The target is an RNA-binding protein from Thermoprotei, possibly a single domain of it: MLSGRDDMRKRSFFQEDIYTVRIGKSGLSQGVIKELDKALDVHGIVKVKMLRSFRETAELDRHTLAKNIAEKLGAQLVEVRGFSFVLKRAKKK

The starting nanobody, numbered sequentially along its chain: QVQLQESGGGLVQAGGSLRLSCAASGTISNFDIMGWYRQAPGKEREFVATITSGGSTNYADSVKGRFTISRDNAKNTVYLQMNSLKPEDTAVYYCAVLGLLNGVKKYWGQGTQVTVSS

This is the structural model for those sequences.
Amino acid sequence: MLSGRDDMRKRSFFQEDIYTVRIGKSGLSQGVIKELDKALDVHGIVKVKMLRSFRETAELDRHTLAKNIAEKLGAQLVEVRGFSFVLKRAKKK
Amino acid sequence: QVQLQESGGGLVQAGGSLRLSCAASGTISNFDIMGWYRQAPGKEREFVATITSGGSTNYADSVKGRFTISRDNAKNTVYLQMNSLKPEDTAVYYCAVLGLLNGVKKYWGQGTQVTVSS
Repeated sequence: MLSGRDDMRKRSFFQEDIYTVRIGKSGLSQGVIKELDKALDVHGIVKVKMLRSFRETAELDRHTLAKNIAEKLGAQLVEVRGFSFVLKRAKKK
Repeated sequence: QVQLQESGGGLVQAGGSLRLSCAASGTISNFDIMGWYRQAPGKEREFVATITSGGSTNYADSVKGRFTISRDNAKNTVYLQMNSLKPEDTAVYYCAVLGLLNGVKKYWGQGTQVTVSS
């Protein structure tokens, strides 16, 4: 079996094709949290886009926001690019 | 909903150290981010440091290596250890809590003065 992790890291260069969840004015609602968790379970990777309504209200450093969300989801923060970031969940077994 | 009380400010000579504390009361979520901001005379309030409930930190470039943020979740308290202080660090330091769950909420303390003499 080829190294899936190395392949996934190389393919993160093409993040535009990754399942994307947007966070808006309501922030981390229970629905958004469930959607992110499910996407990580199903796809192993998810792109999160912080919409203008969210980032203008938060007025918080984008890296801090990304780290906090990754921690709460038990996911690895792979990359922060602008006001988007990519989360990855390590597969068991 | 959240009340913040800063302490530990004062007058110190350049090269010295101070430790700021900020106790939060009221409802604090595990999703809440705590931090420190500062405002020098004639300047806009600027980011200093933040810490997540899981302990992940972020620092402004101007303070990296000199300031350390820490957090006691059981006491809902955030600390800022300031070492190697410079006159440029003179400012009112504000504690902040940012709640992200089910909306964005921001809470600010009243501020504590830090004055660094040359």

All structures and binding effects here are computed rather than measured, and may be mistaken.

The first mutant is N58Y+K106L. The binder's Asn58, in CDR2, hydrogen-bonds to target Asp61, and its Lys106, in CDR3, forms a salt bridge with target Glu59. The pair is predicted to be beneficial and becomes the working design. Tyr58 lies along the target helix carrying His63, Thr64 and Lys67, Leu106 meets target Glu59 and Leu60, and framework Tyr37 now reaches target Leu60 and the Asp61 backbone. Burying more surface probably outweighs the lost polar bonds.

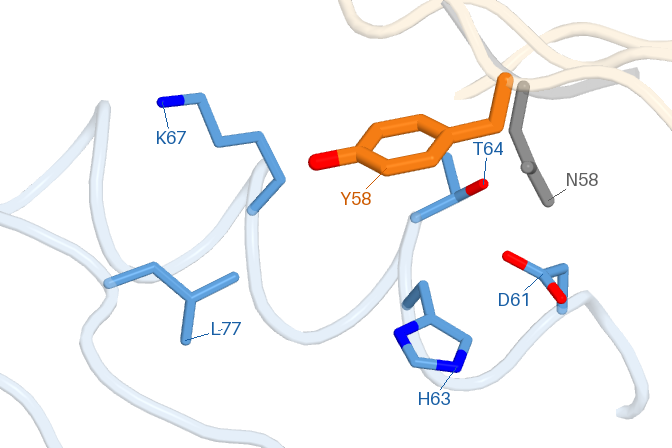
N58Y near target Asp61, His63, Thr64 and Lys67, with the old side chain gray, the new one orange and target residues blue. Each close-up shows one of several predicted models, with close polar atoms joined by dashes; the discussion ignores those that don't recur across predictions.

G54R+S56F+Y58E alters CDR2, where Gly54 grazes target Glu71, Ser56 hydrogen-bonds to it and touches Lys67, and Tyr58 covers the neighboring helix surface. Predicted affinity is far lower. No reliable complex emerges, so any explanation is tentative, but both a hydrogen-bonding hydroxyl and an aromatic ring are removed.

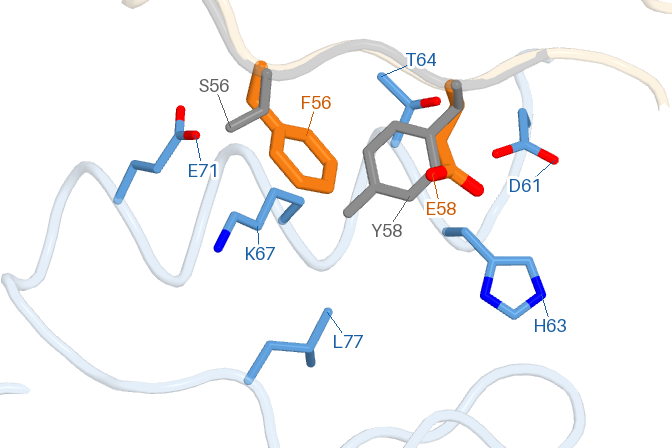
Y58E and S56F, laid onto the earlier pose, near target His63, Thr64, Lys67 and Glu71.

G99K+L101Y+V104P changes CDR3. Gly99 has no lasting contact, Leu101 touches target Leu28, and Val104 sits against target Phe54, Thr57 and Ala58. Predicted affinity increases, and these edits join the working design. Lys99 makes no lasting contact either, and Pro104 keeps valine's partners, perhaps stiffening the loop. Tyr101 spans target Leu28, Ile33, Asn68 and Lys72, hydrogen-bonding to Asn68 and its backbone. The backbone pairing with target Leu28 shifts from binder Leu100 to Asn102, while binder Asp32 loses a salt bridge to Lys72. The tyrosine is the likeliest contributor, though it is not tested alone.

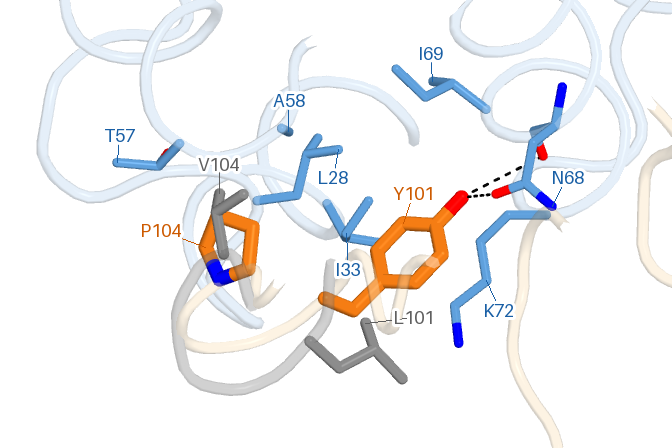
V104P and L101Y among target Leu28, Ile33, Thr57, Ala58, Asn68 and Lys72.

In I33L+S56E+Y101W, the binder gives up Ile33, a CDR1 residue resting against target Leu60, Thr64, Leu65 and Asn68, along with the Ser56 bond to Glu71 and the Tyr101 bonds to Asn68. The mutant scores far below the working design. Its position on the target is uncertain; glutamate might repel Glu71, and tryptophan might be too large for the tyrosine site.

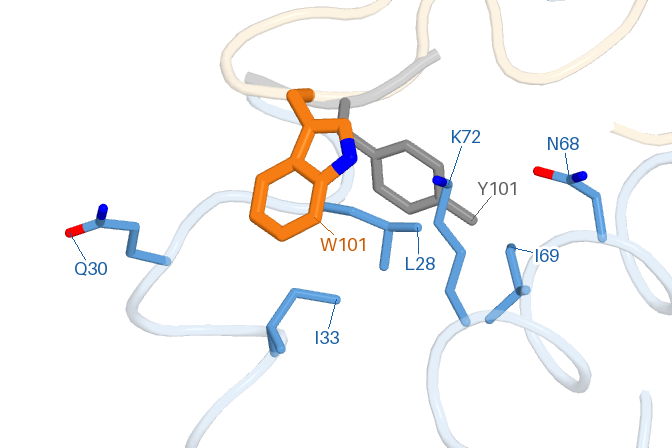
Y101W beside target Leu28, Ile33, Asn68 and Lys72.

Y58G+Y101F replaces the binder tyrosines that contact target His63, Thr64 and Lys67 on one side and Leu28, Ile33, Asn68 and Lys72 on the other. It is predicted to bind much more weakly. No convincing pose is found. Glycine offers no side chain and phenylalanine no hydroxyl, and either loss could matter.

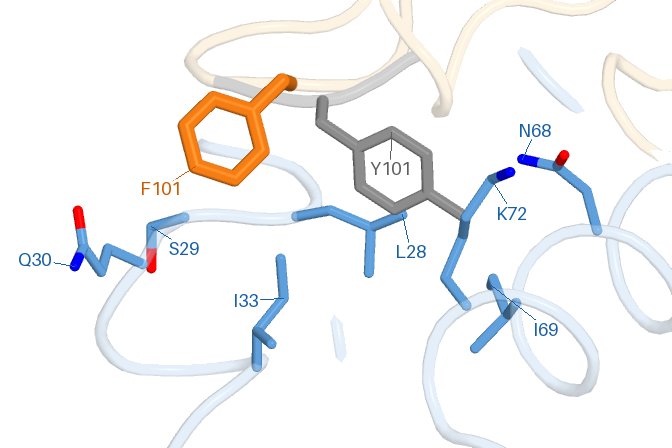
Y101F near target Leu28, Ile33, Asn68 and Lys72.

G54D+Y58F+L98A involves Gly54 at the edge of target Glu71, Tyr58 on the helix, and CDR3 Leu98 against target Ala58 and Leu60. The combination is predicted to be strongly deleterious. The binder has no dependable placement. Alanine may leave a cavity and aspartate may repel Glu71, so this says little about phenylalanine at 58.

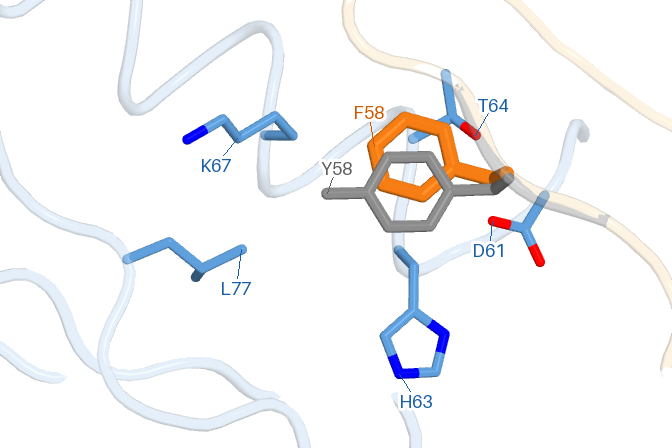
Y58F, laid onto the earlier pose, beside target His63, Thr64 and Lys67.

Y101F+L106F swaps the tyrosine bonded to target Asn68 and the leucine touching target Leu60. Predicted affinity decreases sharply. The model cannot settle on a complex, which could reflect the missing hydroxyl, crowding near Leu60, or both.

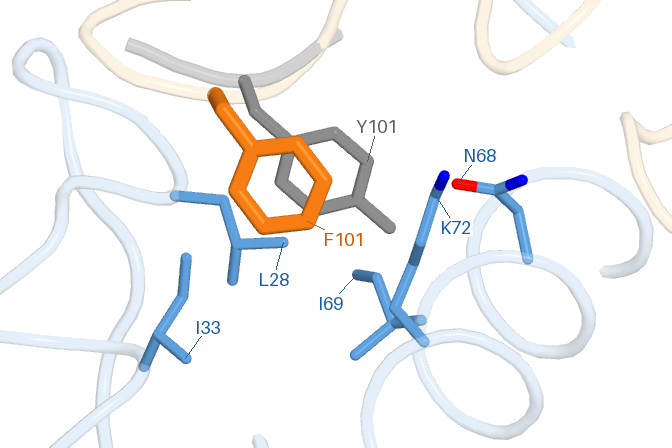
Y101F with target Leu28, Ile33, Asn68 and Lys72 around it.

I33L+S53T makes two conservative changes, at binder Ile33, which contacts target Leu60, Thr64, Leu65 and Asn68, and at CDR2 Ser53, which only brushes Asn68. It scores well below the working design. No trustworthy pose remains. Leucine matches isoleucine in size but branches farther from the backbone, so shape may matter here.

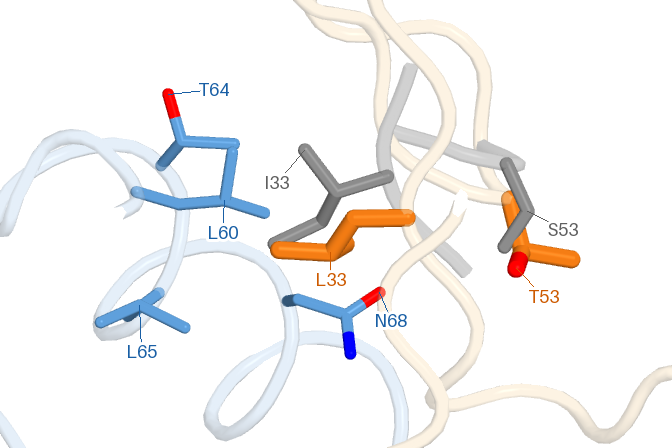
I33L and S53T facing target Leu60, Thr64, Leu65 and Asn68.

S53T+Y101L again changes the serine beside target Asn68, and returns the tyrosine bonded to that residue to leucine. Predicted affinity is much lower. This time there is a pose: Thr53 hydrogen-bonds to Asn68, but Leu101 only skims target Leu28 and Ile33, and binder Asn102 loses its bond to the Gln30 backbone. Leucine apparently cannot fill the tyrosine's place. Since Thr53 can be accommodated, suspicion for the previous mutant shifts toward I33L.

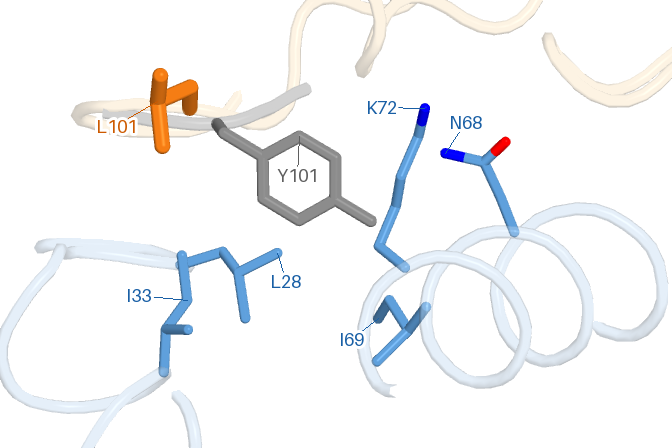
Y101L next to target Leu28, Ile33, Asn68 and Lys72.

I33M+S53I+Y101F changes three binder residues that converge on target Asn68: Ile33 leans against it, Ser53 grazes it and Tyr101 hydrogen-bonds to it. The set is predicted to be highly deleterious. Docking is too uncertain to read, but stripping hydroxyls from around an amide plausibly leaves it short of partners.

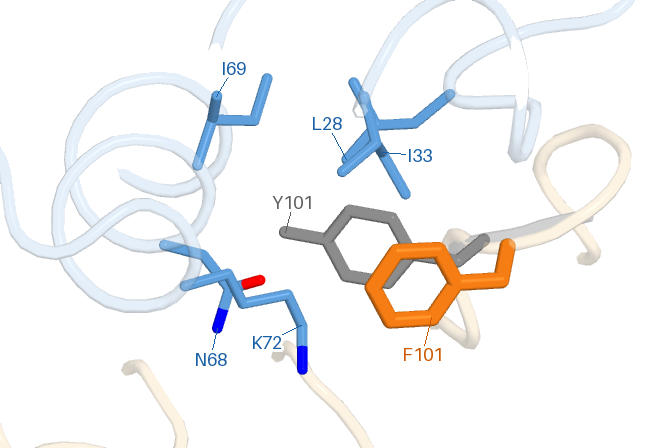
Y101F alongside target Leu28, Ile33, Asn68 and Lys72.

T50R+L98M replaces CDR2 Thr50, which touches and hydrogen-bonds to target Thr64, and Leu98, which contacts target Ala58 and Leu60. The mutant is predicted to bind far more weakly. It yields no credible complex. Arginine may simply be too long for a spot where threonine already reaches the helix.

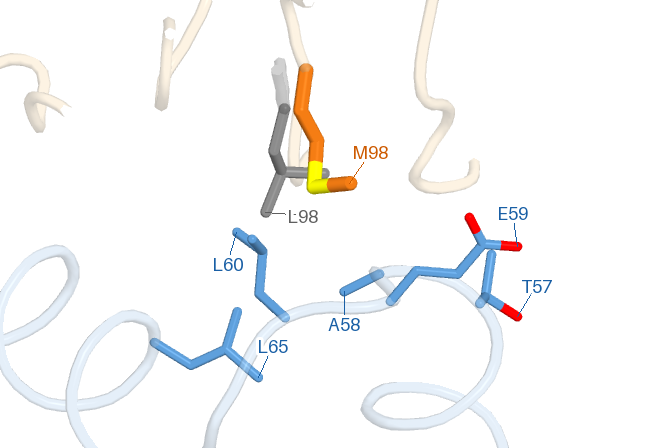
L98M near target Ala58, Glu59, Leu60 and Leu65.

I33V+S53P+Y101V revisits the binder's Ile33, Ser53 and Tyr101, all in contact with target Asn68. Predicted affinity decreases substantially. Val33 keeps target Leu60, Thr64 and Asn68 but loses Leu65, and Pro53 makes only glancing contacts. Val101 touches target Ile33 and Lys72 without reaching Leu28 or bonding to Asn68. The smaller side chains seem to underfill the interface, even though binder Asp32 regains its salt bridge.

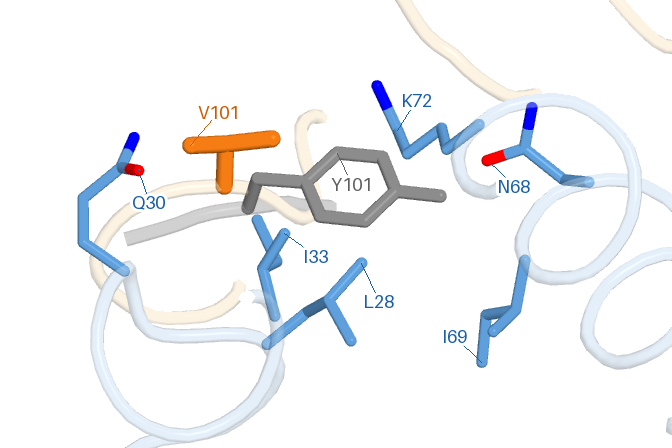
Y101V among target Leu28, Ile33, Asn68 and Lys72.

S29D+Y58N changes CDR1 Ser29, which has no steady partner, and reverts the tyrosine lying over target His63, Thr64 and Lys67. It scores far below the working design. Asp29 also stays clear of the target. Asn58 hydrogen-bonds to Thr64 but lacks the ring's coverage, and binder Thr52 and Ser56 lose their packing with Lys67. This is the clearest hint that Tyr58 matters, although an effect of the added charge cannot be excluded.

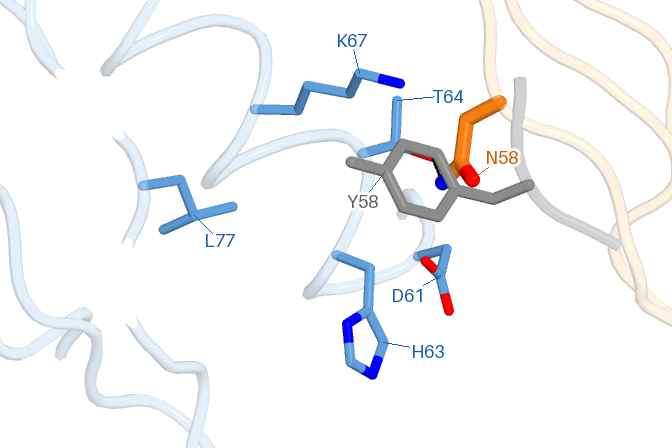
Y58N beside target Asp61, His63, Thr64 and Lys67.

In I51M+S53A+L100F, binder Ile51 and Ser53 have only marginal contacts, with target Thr64 and Asn68 respectively, while Leu100 nestles among target Leu28, Phe54 and Leu65. Predicted affinity is considerably lower. Met51 and Ala53 contribute little contact. Phe100 trades Phe54 for Asn68 and Lys72, and binder Tyr101 loses target Leu28 and Ile33, suggesting that the new ring intrudes on the tyrosine's space.

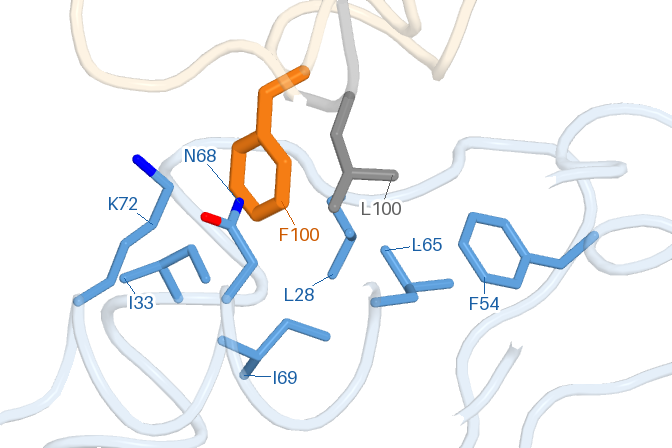
L100F amid target Leu28, Phe54, Leu65, Asn68 and Lys72.

T52H+P104L replaces Thr52, which touches target Lys67 and Asn68 and hydrogen-bonds to Glu71, and Pro104, which sits against target Phe54, Thr57 and Ala58. The pair is predicted to be severely deleterious. No pose can be trusted, but both replacements are bulkier and may not fit.

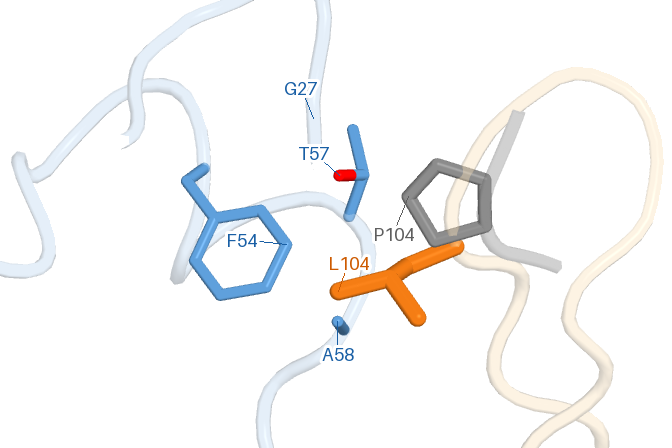
P104L, laid onto the earlier pose, near target Phe54, Thr57 and Ala58.

Y58M+Y101F exchanges the binder's ring over target His63, Thr64 and Lys67 and removes its hydroxyl near target Asn68. It is predicted to bind much more weakly. The pose is again unresolved, as in every mutant containing Phe101. That pattern implicates the hydroxyl, though Y101F always comes with other edits.

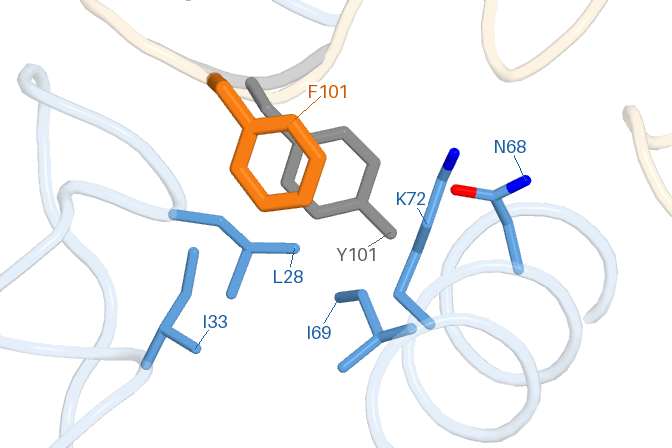
Y101F close to target Leu28, Ile33, Asn68 and Lys72.

T50L+Y58H changes two binder residues that share target Thr64, Thr50 through a hydrogen bond and Tyr58 through packing. Predicted affinity decreases steeply. Leu50 touches target Asp61 and Thr64 but cannot keep the bond. His58 hydrogen-bonds to both, yet no longer covers His63 and Lys67. As with asparagine, polar bonds here seem a poor substitute for tyrosine's broad contact.

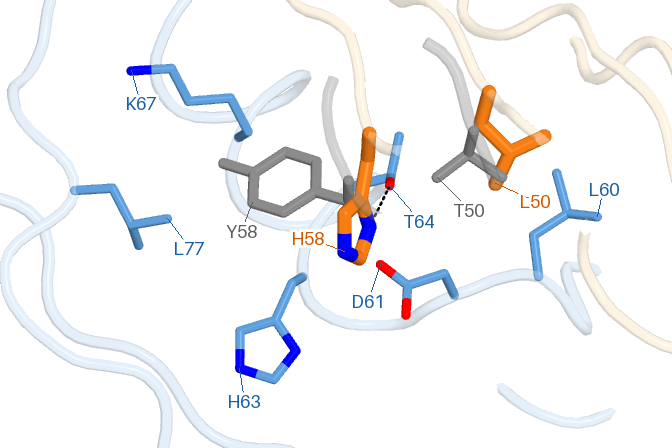
Y58H and T50L near target Asp61, His63, Thr64 and Lys67.

The best design overall is N58Y+G99K+L101Y+V104P+K106L, which scores far above the starting nanobody and has a moderately confident predicted interface: QVQLQESGGGLVQAGGSLRLSCAASGTISNFDIMGWYRQAPGKEREFVATITSGGSTYYADSVKGRFTISRDNAKNTVYLQMNSLKPEDTAVYYCAVLKLYNGPKLYWGQGTQVTVSS

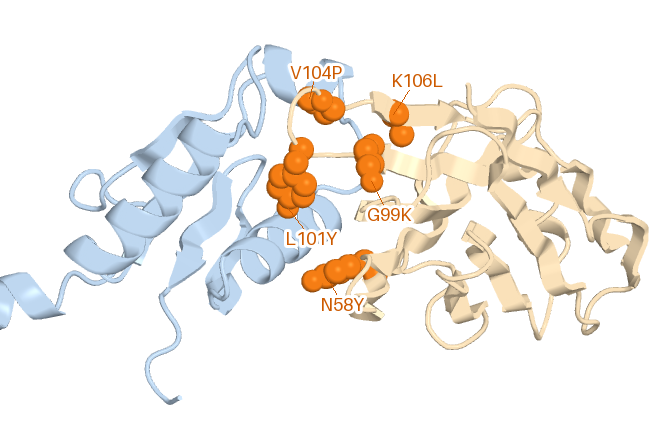
The final complex, target pale blue and binder pale orange, with side chains that differ from the start as orange spheres.

The predictions favor a binder that covers the target helix from His63 to Lys72 and the hydrophobic surface beside it. Tyrosine is preferred at binder 58, over target His63, Thr64 and Lys67, and at 101, where it combines packing with hydrogen bonds to target Asn68. Between them, the binder's small hydroxyl-bearing Thr50, Thr52 and Ser56 suit target Thr64 and Glu71. Aliphatic side chains serve the rest: binder Ile33, Leu98 and Leu106 around target Leu60, Leu100 among target Leu28, Phe54 and Leu65, and a compact Pro104 against target Phe54, Thr57 and Ala58. The CDR3 backbone also pairs with target Leu28.

Because the edits come in groups, the cautions are inferences. The predictions argue against replacing either tyrosine, reshaping binder Ile33, adding bulk at 50, 52, 100 or 104, and placing acidic side chains near target Glu71.